# Reading an antibody interface on a DUF3253 domain

The surface covered by this antibody Fv consisted mostly of loops and the strands beside them, with exposed prolines and glutamates offering both nonpolar and charged partners. It belonged to the target, a DUF3253 domain-containing protein from Micrococcales. All structures and binding effects described here were computed, and none was measured.

Target sequence: MGERGEPWWEDRSGDGFDERIAAALRALARKRNESSICPSDVARTVGGESWRAVMPDVRRVAAALADREEIVVTQKGEPVSIREARGPVRIIRGPKL

Starting Fv: VH: QVQLVQSGAELKKPGSSVKVSCKASGYTITSSLINWVKQAPGQGLEWIGRIFAYNGKTHYNQDFKDKATLTVDKSTNTAYMELSSLRSEDTAVYYCARQGPQKYKDWGQGTLVTVSS VL: DIQMTQSPSTLSASVGDRVTITCKASENIKNHLSWYQQKPGKAPKLLIYGASKLDTGVPSRFSGSGSGTDFTLTISSLQPDDFATYYCGQTRAIPYTFGQGTKVEVK

Computed backbone of the complex, before any changes:
């Protein structure tokens, strides 16, 4: 949230938007520690009622965090690449977070 | 400072079994994929299988499905591979390796298992 | 199963040479290809992943290229530390498989 209480996701300029998504993703993964979240949990945190519009950005940021092993993306109990997966995925805390 | 440290060399008789340990330090084994790889003397690398420490799910190379059993003990941060019904062709160095995205990031030092009468 | 074929099996080279090793997959593995270096008595060491991405701490004289089925590892100027055996490996599909190895030895 910004100083005026406005949703910070409304400021989608530059690299700051991706950093805010990454922060939300890390925080949710840490909070859930041994359970999983879905990308829409992150999107709702960032985009509120407009969460569907930020889903592509959430997936892109999740891919980057998975590359850094800060999260693991799973599908049907298997680690997958979010770039290649089709259908619903889950996100869990990675070994480097 | 990620390290995988394997148990020491083993000399075994045919028909026996062996359990090789792979202890992780510098990270938590939870949520990681641990792979096991065989290298027979003078030979290349052969994938045995992998285990996903998060839920214990395994995948095996068909050639090893009746030979190897993979487990993880999260409380000791240790992965294990058990080889059963040992035969001379099981003589090899066995590696554990932590799988990262599209890679085997960290490798144990290897465990020589020698099977002889 | 995806078969990985390396060539050559053995390569004699001198310090300073440009060394090229190829790896061919029997089916499309996209960029799910990595290169490893192994010295006698040691575990393999990751050099390159994602076909072309250099692992942290690996000298820039190493490079990887290719996608799909044909991949190349290049050492731009061979150093004494580079005499070793090199393996490619794929993680596109289970069972994961490795090439048979390329031994780079002193000419």
């Amino acid at each position: 949230m910004g100083e005026r209480g406005e949703p910070w996701w409304e400021d989608r300029s530059g690299d700051g938007f991706d950093e805010r998504i990454a922060a939300a993703l890390r925080a949710l993964a840490r909070k859930r520690n041994e359970s999983s979240i879905c990308p829409s949990d992150v999107a709702r945190t960032v985009g509120g009622e407009s969460w569907r519009a930020v889903m592509p950005d959430v997936r892109r940021v999740a891919a980057a965090l998975a590359d850094r092993e800060e999260i693991v993306v799973t599908q049907k109990g298997e680690p997958v690449s979010i770039r290649e997966a089709r259908g619903p995925v889950r996100i869990i805390r990675g070994p480097k977070l | 400072q990620v390290q995988l440290v394997q148990s020491g060399a083993e000399l075994k008789k045919p028909g026996s079994s062996v359990k090789v340990s792979c202890k992780a330090s510098g990270y938590t084994i939870t949520s990681s994929l641990i792979n096991w790889v065989k290298q027979a003397p003078g030979q290349g690398l052969e994938w045995i299988g992998r285990i996903f420490a998060y839920n214990g799910k395994t995948h095996y190379n068909q050639d090893f499905k009746d030979k190897a059993t993979l487990t993880v003990d999260k409380s000791t941060n240790t992965a294990y591979m058990e080889l059963s019904s040992l035969r001379s062709e099981d003589t090899a160095v066995y590696y554990c390796a932590r799988q990262g995205p599209q890679k085997y990031k960290d490798w144990g030092q290897g465990t020589l298992v020698t099977v002889s009468s | 199963d995806i078969q990985m074929t390396q060539s050559p099996s053995t390569l004699s080279a001198s310090v300073g040479d440009r060394v090229t090793i190829t790896c061919k997959a029997s089916e499309n593995i996209k960029n799910h290809l990595s290169w490893y270096q192994q010295k006698p008595g040691k575990a393999p060491k990751l050099l390159i992943y994602g076909a072309s991405k250099l692992d942290t701490g690996v000298p820039s004289r190493f490079s990887g290229s290719g996608s799909g089925t044909d991949f190349t590892l290049t050492i731009s100027s061979l150093q004494p530390d580079d005499f070793a055996t090199y393996y490619c490996g794929q993680t596109r599909a289970i069972p994961y498989t490795f090439g048979q190895g390329t031994k780079v030895e002193v000419k």

Residues are numbered sequentially along each chain. At the start, heavy-chain CDR-H1 lay along the target's Arg93 and Pro95, CDR-H2 met the loop from Gly77 to Pro79, and CDR-H3 faced Glu69. Light-chain His32 hydrogen-bonded to the target's Glu84. Each design below was made from, and compared with, the working design, the highest-ranked sequence up to that point.

## Design 1: T28I

Heavy-chain T28I left the ranking essentially unchanged. In CDR-H1, threonine had only grazed the target's Pro95, and the more hydrophobic isoleucine did the same. Elsewhere, heavy-chain Ser31 gained contact with the target's Ile92, while heavy-chain Phe52 lost contact with its Val72. The starting sequence remained the working design.

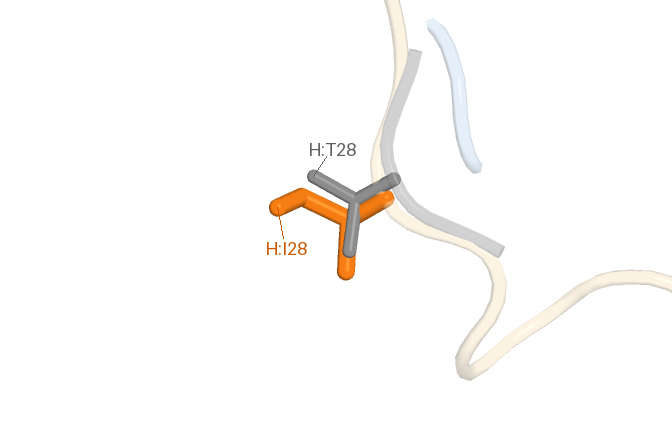
Heavy-chain T28I, with the old side chain gray and the new one orange; target residues, blue in these close-ups, are too distant to appear here. Each close-up shows one of several predicted models, with close polar atoms joined by dashes; the text follows the consensus of the predictions, so the two can differ.

## Design 2: G100H and P101I

With heavy-chain G100H and P101I, the modelled interface improved. In CDR-H3, Gly100 had merely brushed the target's Glu69, whereas histidine lay against Asp67 and Glu69 and hydrogen-bonded to the backbone of Ala66. Pro101 had rested on the target's Glu69, but isoleucine only skimmed Asp67 and Ser81.

Heavy-chain Thr28 also gained a backbone hydrogen bond with the target's Pro95, and heavy-chain Phe52 lost its contact with the target's Val72. A polar ring filling the space beside a helix was a plausible source of the gain, though neither mutation was tested alone. Both entered the working design.

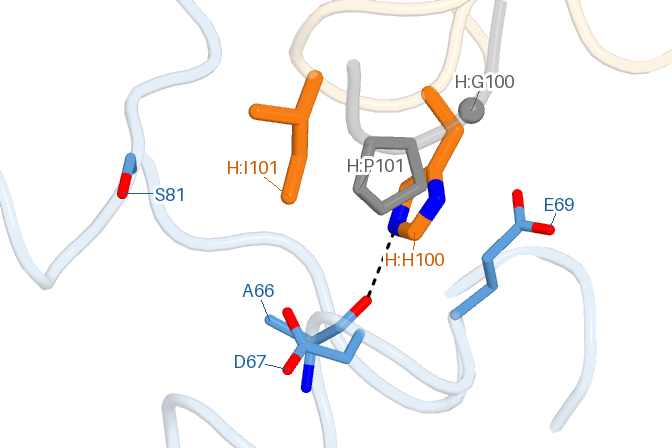
Heavy-chain G100H and P101I with the target's Ala66, Asp67, Glu69 and Ser81.

## Design 3: Y27F and T28V

Heavy-chain Y27F and T28V came out about level in the prediction. Phenylalanine met the target's Pro95 as tyrosine had, suggesting that the hydroxyl mattered little. Valine kept the backbone hydrogen bond to that proline and added nonpolar contact, without evident benefit. Neither mutation was kept.

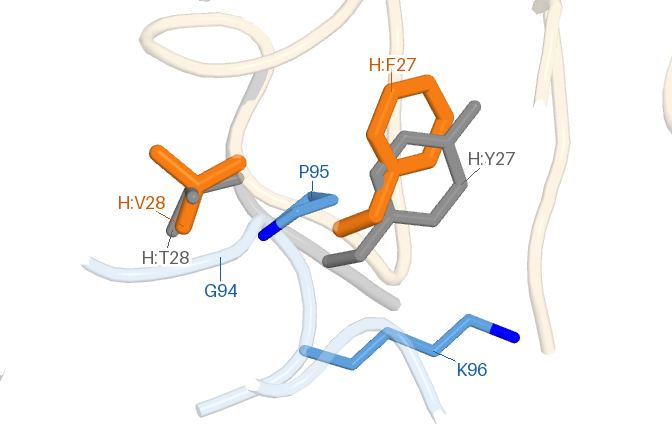
Heavy-chain T28V and Y27F with the target's Gly94, Pro95 and Lys96.

## Design 4: T28I

Heavy-chain T28I, now alongside the altered CDR-H3, again ranked about the same. The backbone hydrogen bond to the target's Pro95 gave way to a glancing contact, so that bond was probably not decisive. Threonine stayed.

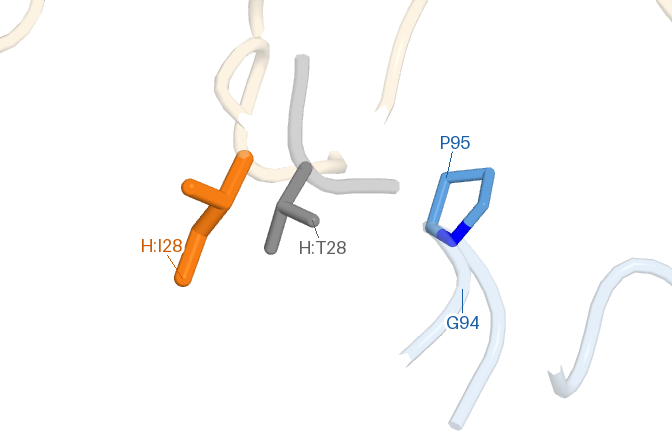
Heavy-chain T28I with the target's Gly94 and Pro95.

## Design 5: Y27W, S32M, L33F and R98Y

The combination of heavy-chain Y27W, S32M, L33F and R98Y was predicted to bind far more weakly. In CDR-H1, Trp27 reached beyond the target's Pro95 to Lys96, Met32 made fuller contact with Pro95 than serine had, and Phe33 took leucine's place against Pro79. In CDR-H3, Tyr98 touched and hydrogen-bonded to the target's Glu69, replacing arginine's salt bridge but also removing a positive charge near Lys96.

Heavy-chain Thr28 lost its backbone bond, and heavy-chain Phe52 lost contact with the target's Gly77. The missing salt bridge or crowding by larger side chains may have outweighed the added contacts. All four mutations were discarded.

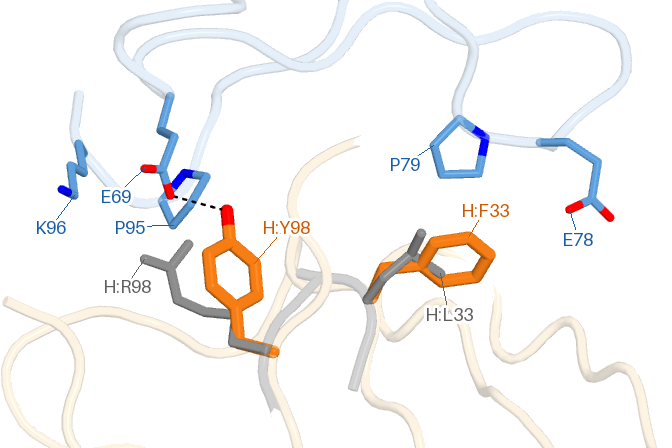
Heavy-chain R98Y and L33F with the target's Glu69, Glu78, Pro79, Pro95 and Lys96.

## Design 6: T28L

Heavy-chain T28L made no appreciable difference to the ranking. Like valine, leucine preserved the backbone bond and leaned against the target's Pro95. Extra hydrophobic contact here seemed insufficient by itself, and the working design stood.

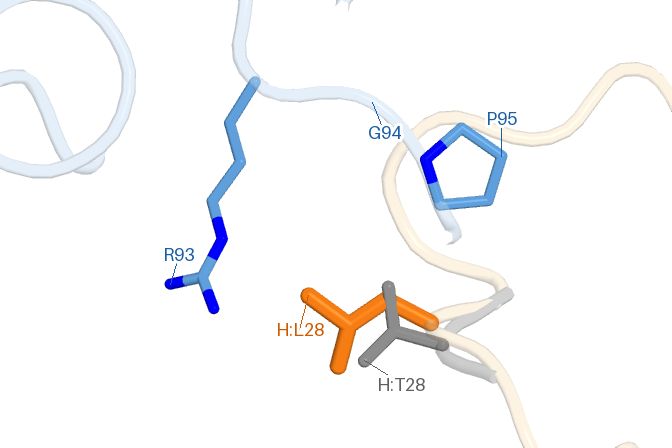
Heavy-chain T28L with the target's Arg93, Gly94 and Pro95.

## Design 7: L33V and N55G

Heavy-chain L33V and N55G fell far behind in the prediction, and the Fv could not be placed reliably on the target. Leu33 had rested against the target's Pro79, while Asn55 in CDR-H2 had hydrogen-bonded to the backbone of Gly77. Valine has less reach and glycine has no side chain, so the pair may have loosened two holds on the same loop. Neither was retained.

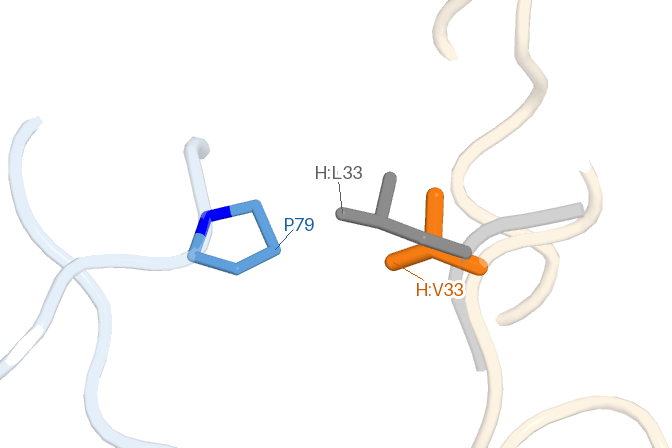
Heavy-chain L33V near the target's Pro79, with the variant laid onto the earlier design's pose.

## Design 8: F52L and I101V

Heavy-chain F52L and I101V ranked far lower, with no dependable binding pose. Phe52 in CDR-H2 had spanned the target's Thr74, Gly77 and Pro79, whereas Ile101 had only skimmed Asp67 and Ser81. Losing the broad, flat ring was therefore the likelier cause, although the pair could not establish this. The working design was unchanged.

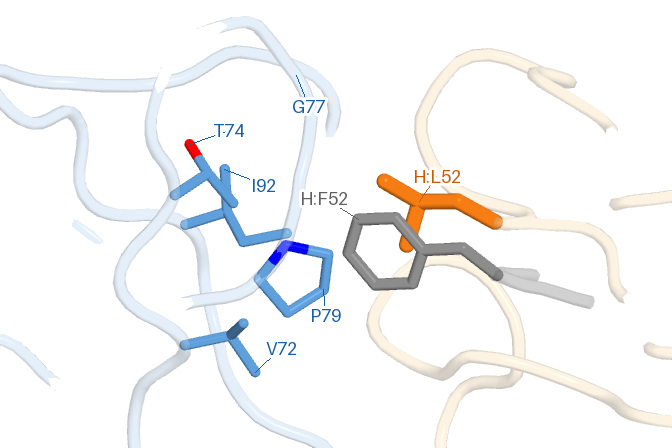
Heavy-chain F52L with the target's Val72, Thr74, Gly77, Pro79 and Ile92.

## Design 9: K105I

Heavy-chain K105I was predicted to bind more tightly. The CDR-H3 lysine had made no consistent contact with the target, and isoleucine only brushed its Glu69. So little contact did not explain the gain, which might have come from an effect on loop shape. Ile105 joined the working design.

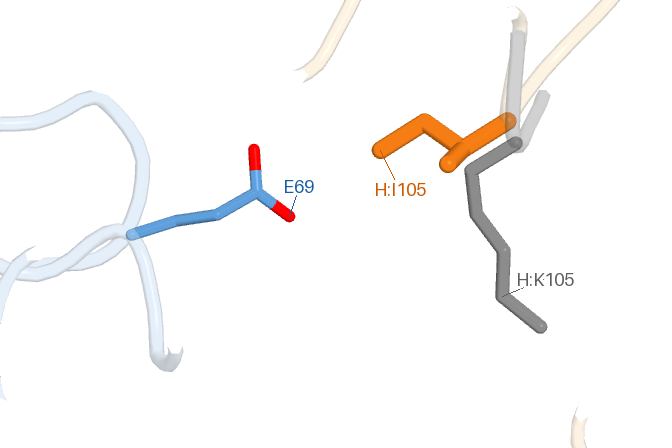
Heavy-chain K105I with the target's Glu69.

## Design 10: Y27N and T28I

Heavy-chain Y27N and T28I came out ahead in the prediction. Asn27 gave up tyrosine's contact with the target's Pro95, while Ile28 covered both Pro95 and Lys96, where threonine had met only the proline. Heavy-chain Ser31 lost contact with the target's Ile92.

T28I had twice been neutral, so any benefit from it probably depended on its surroundings, including Asn27 or the newly added Ile105. Both mutations were carried forward.

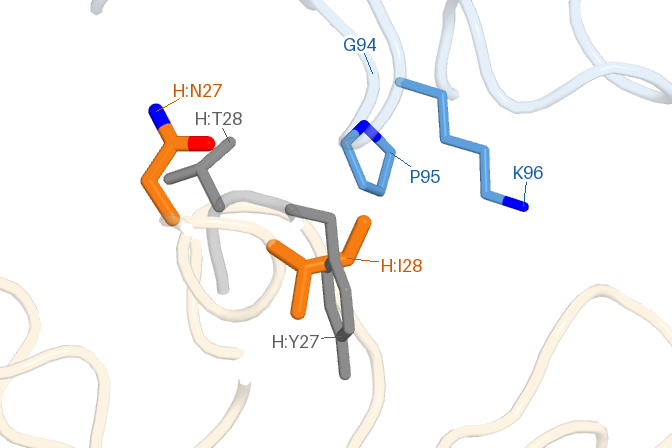
Heavy-chain T28I and Y27N with the target's Gly94, Pro95 and Lys96.

## Design 11: Y54F

After heavy-chain Y54F, the modelled interface was neither clearly better nor worse. In CDR-H2, phenylalanine kept tyrosine's contact with the target's Ile92 and also met Glu34 and Ser35. The hydroxyl appeared dispensable, but the wider contact brought no advantage, and tyrosine stayed.

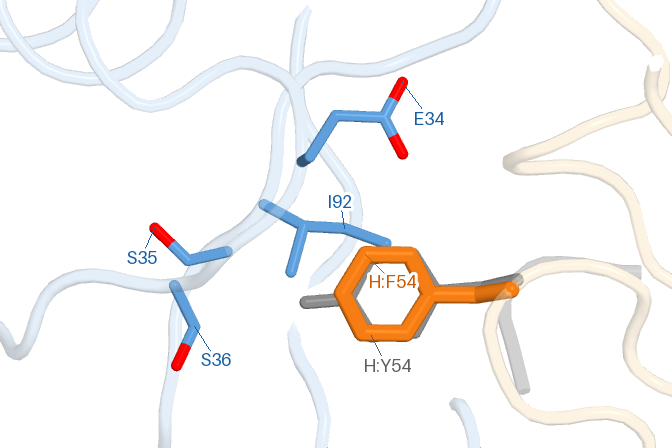
Heavy-chain Y54F with the target's Glu34, Ser35, Ser36 and Ile92.

## Design 12: G56D

Heavy-chain G56D ranked roughly level with the working design. Neither glycine nor aspartate engaged the target from this CDR-H2 position, which probably explained why the added charge was tolerated. The mutation was not adopted.

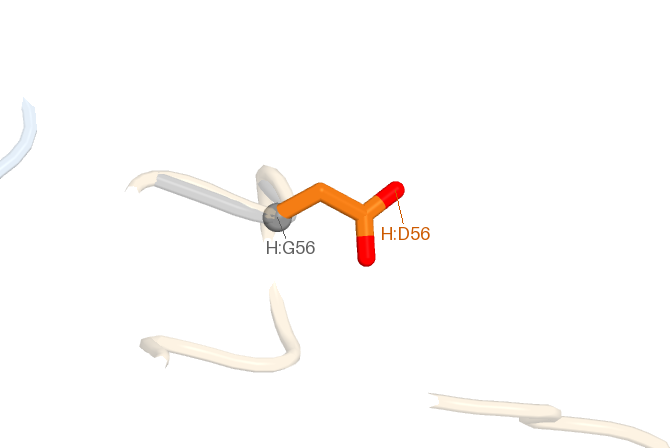
Heavy-chain G56D, with no target residue close enough to be drawn.

## Design 13: I28Y, F52Y, Y54L and I105Y

With heavy-chain I28Y, F52Y, Y54L and I105Y, the modelled interface deteriorated sharply. Tyr28 only grazed the target's Pro95 and no longer reached Lys96. Tyr52 preserved phenylalanine's contacts, Leu54 left the target's Ile92 for Glu34, and Tyr105 lost the faint contact with Glu69.

Heavy-chain Ile101 gained contact with the target's Val80, but reduced cover over Ile92 and Pro95 may have counted for more. The loss could not be assigned to one mutation, and none was kept.

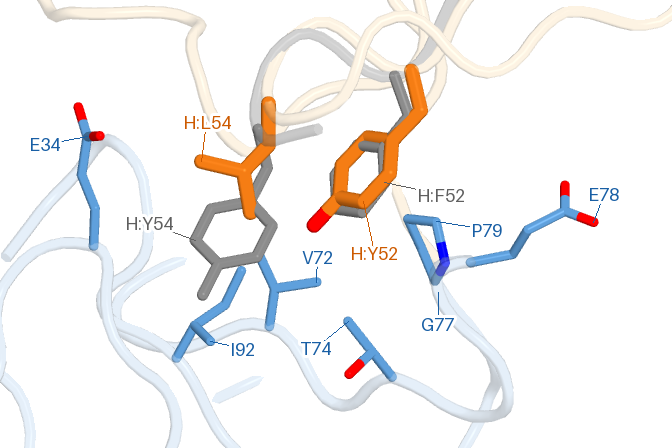
Heavy-chain F52Y and Y54L with the target's Glu34, Val72, Thr74, Gly77, Glu78, Pro79 and Ile92.

## Design 14: I28L, L33M, F52V and H100W

Heavy-chain I28L, L33M, F52V and H100W finished far behind in the prediction, leaving the pose uncertain. The original residues had engaged three target patches: Pro95 and Lys96, the surface around Pro79, and the stretch from Ala66 to Glu69. Valine probably covered less than Phe52, and tryptophan may have been too large to reproduce the hydrogen bonds from His100 to the backbone of the target's Ala66 and Asp67. The set was dropped.

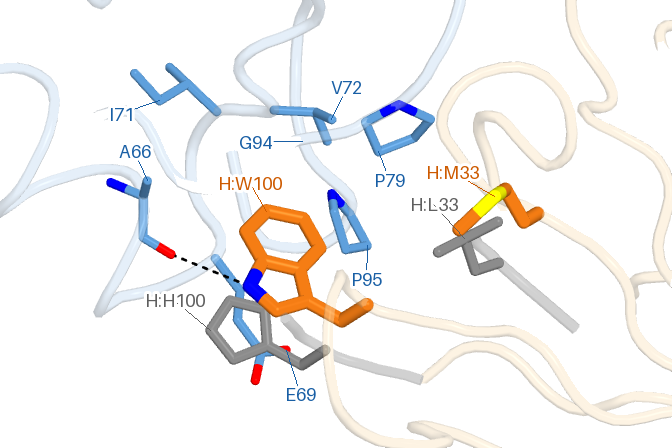
Heavy-chain H100W and L33M with the target's Ala66, Glu69, Ile71, Val72, Pro79, Gly94 and Pro95.

## Design 15: F52I and Y54R

Heavy-chain F52I and Y54R were predicted to bind much more weakly, and no trustworthy pose emerged. The pair removed two aromatic rings, one over the target's Thr74, Gly77 and Pro79 and the other against Ile92. A branched side chain and a flexible, charged one were presumably poor substitutes on these surfaces. Both rings stayed in the working design.

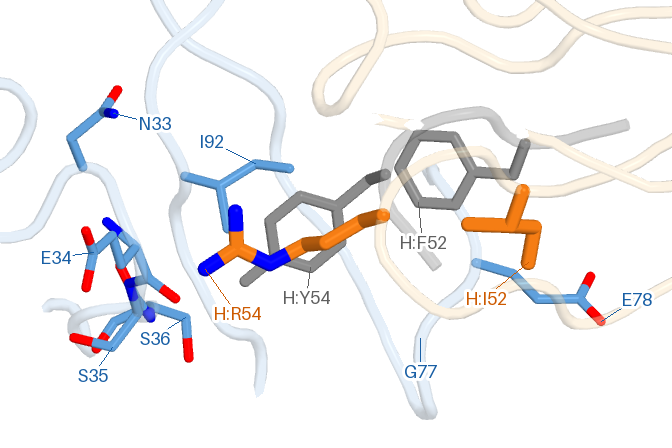
Heavy-chain Y54R and F52I with the target's Asn33, Glu34, Ser35, Ser36, Gly77, Glu78 and Ile92.

## Design 16: N27Y, A53P, K103R and Y104I

Heavy-chain N27Y, A53P, K103R and Y104I ranked higher. The restored Tyr27 regained contact with the target's Pro95. In CDR-H3, Arg103 formed a salt bridge with the target's Glu69, which lysine had not engaged. Positions 53 and 104 remained clear of the target, so any effect there was probably indirect.

Heavy-chain Ser31 and Ile101 gained contacts with the target's Gly94 and Ser81, respectively, while heavy-chain His100 lost its packing against the target's Asp67. Arginine's long reach and charge suited the glutamate, but its contribution was not isolated. All four mutations were kept.

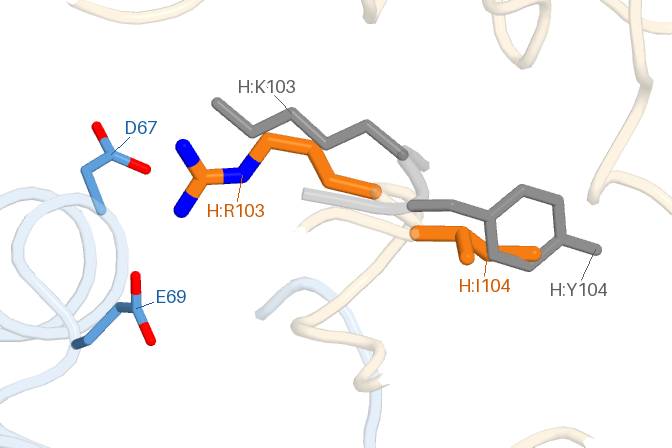
Heavy-chain K103R and Y104I with the target's Asp67 and Glu69.

## What the predictions favor on this target

Design 16 was the best overall, ranking far above the start with a confidently modelled interface. It carried heavy-chain T28I, A53P, G100H, P101I, K103R, Y104I and K105I.

Final Fv: VH: QVQLVQSGAELKKPGSSVKVSCKASGYIITSSLINWVKQAPGQGLEWIGRIFPYNGKTHYNQDFKDKATLTVDKSTNTAYMELSSLRSEDTAVYYCARQHIQRIIDWGQGTLVTVSS VL: DIQMTQSPSTLSASVGDRVTITCKASENIKNHLSWYQQKPGKAPKLLIYGASKLDTGVPSRFSGSGSGTDFTLTISSLQPDDFATYYCGQTRAIPYTFGQGTKVEVK

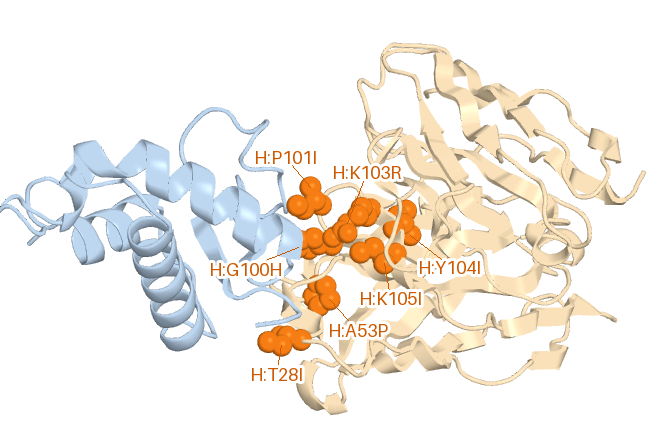
The final complex, with the target pale blue, the binder pale orange and side chains that differ from the start as orange spheres.

Around the target's Gly77 and Pro79, the predictions favored heavy-chain Leu33 and Phe52 for nonpolar cover and Asn55 for a backbone hydrogen bond. Heavy-chain Arg50, Lys57 and His59 supplied charged and polar partners for the target's Glu78, and light-chain His32 bonded to its Glu84, though these four were never varied.

Near the target's Ala66 and Glu69, the favored arrangement was a hydrogen-bonding heavy-chain His100 with positive charges at 98 and 103. Heavy-chain Ile105 helped despite minimal contact. The target's Ile92 accepted either tyrosine or phenylalanine at heavy-chain 54. Its Pro95 was more permissive, ending up covered by heavy-chain Tyr27, Ile28 and Ser31.

The predictions argued against replacing heavy-chain Leu33 or Phe52, removing the ring at 54, or giving up Asn55 or Arg98. Every such design ranked far lower, although each also carried other mutations. Added bulk or contact alone was no reliable route to tighter predicted binding.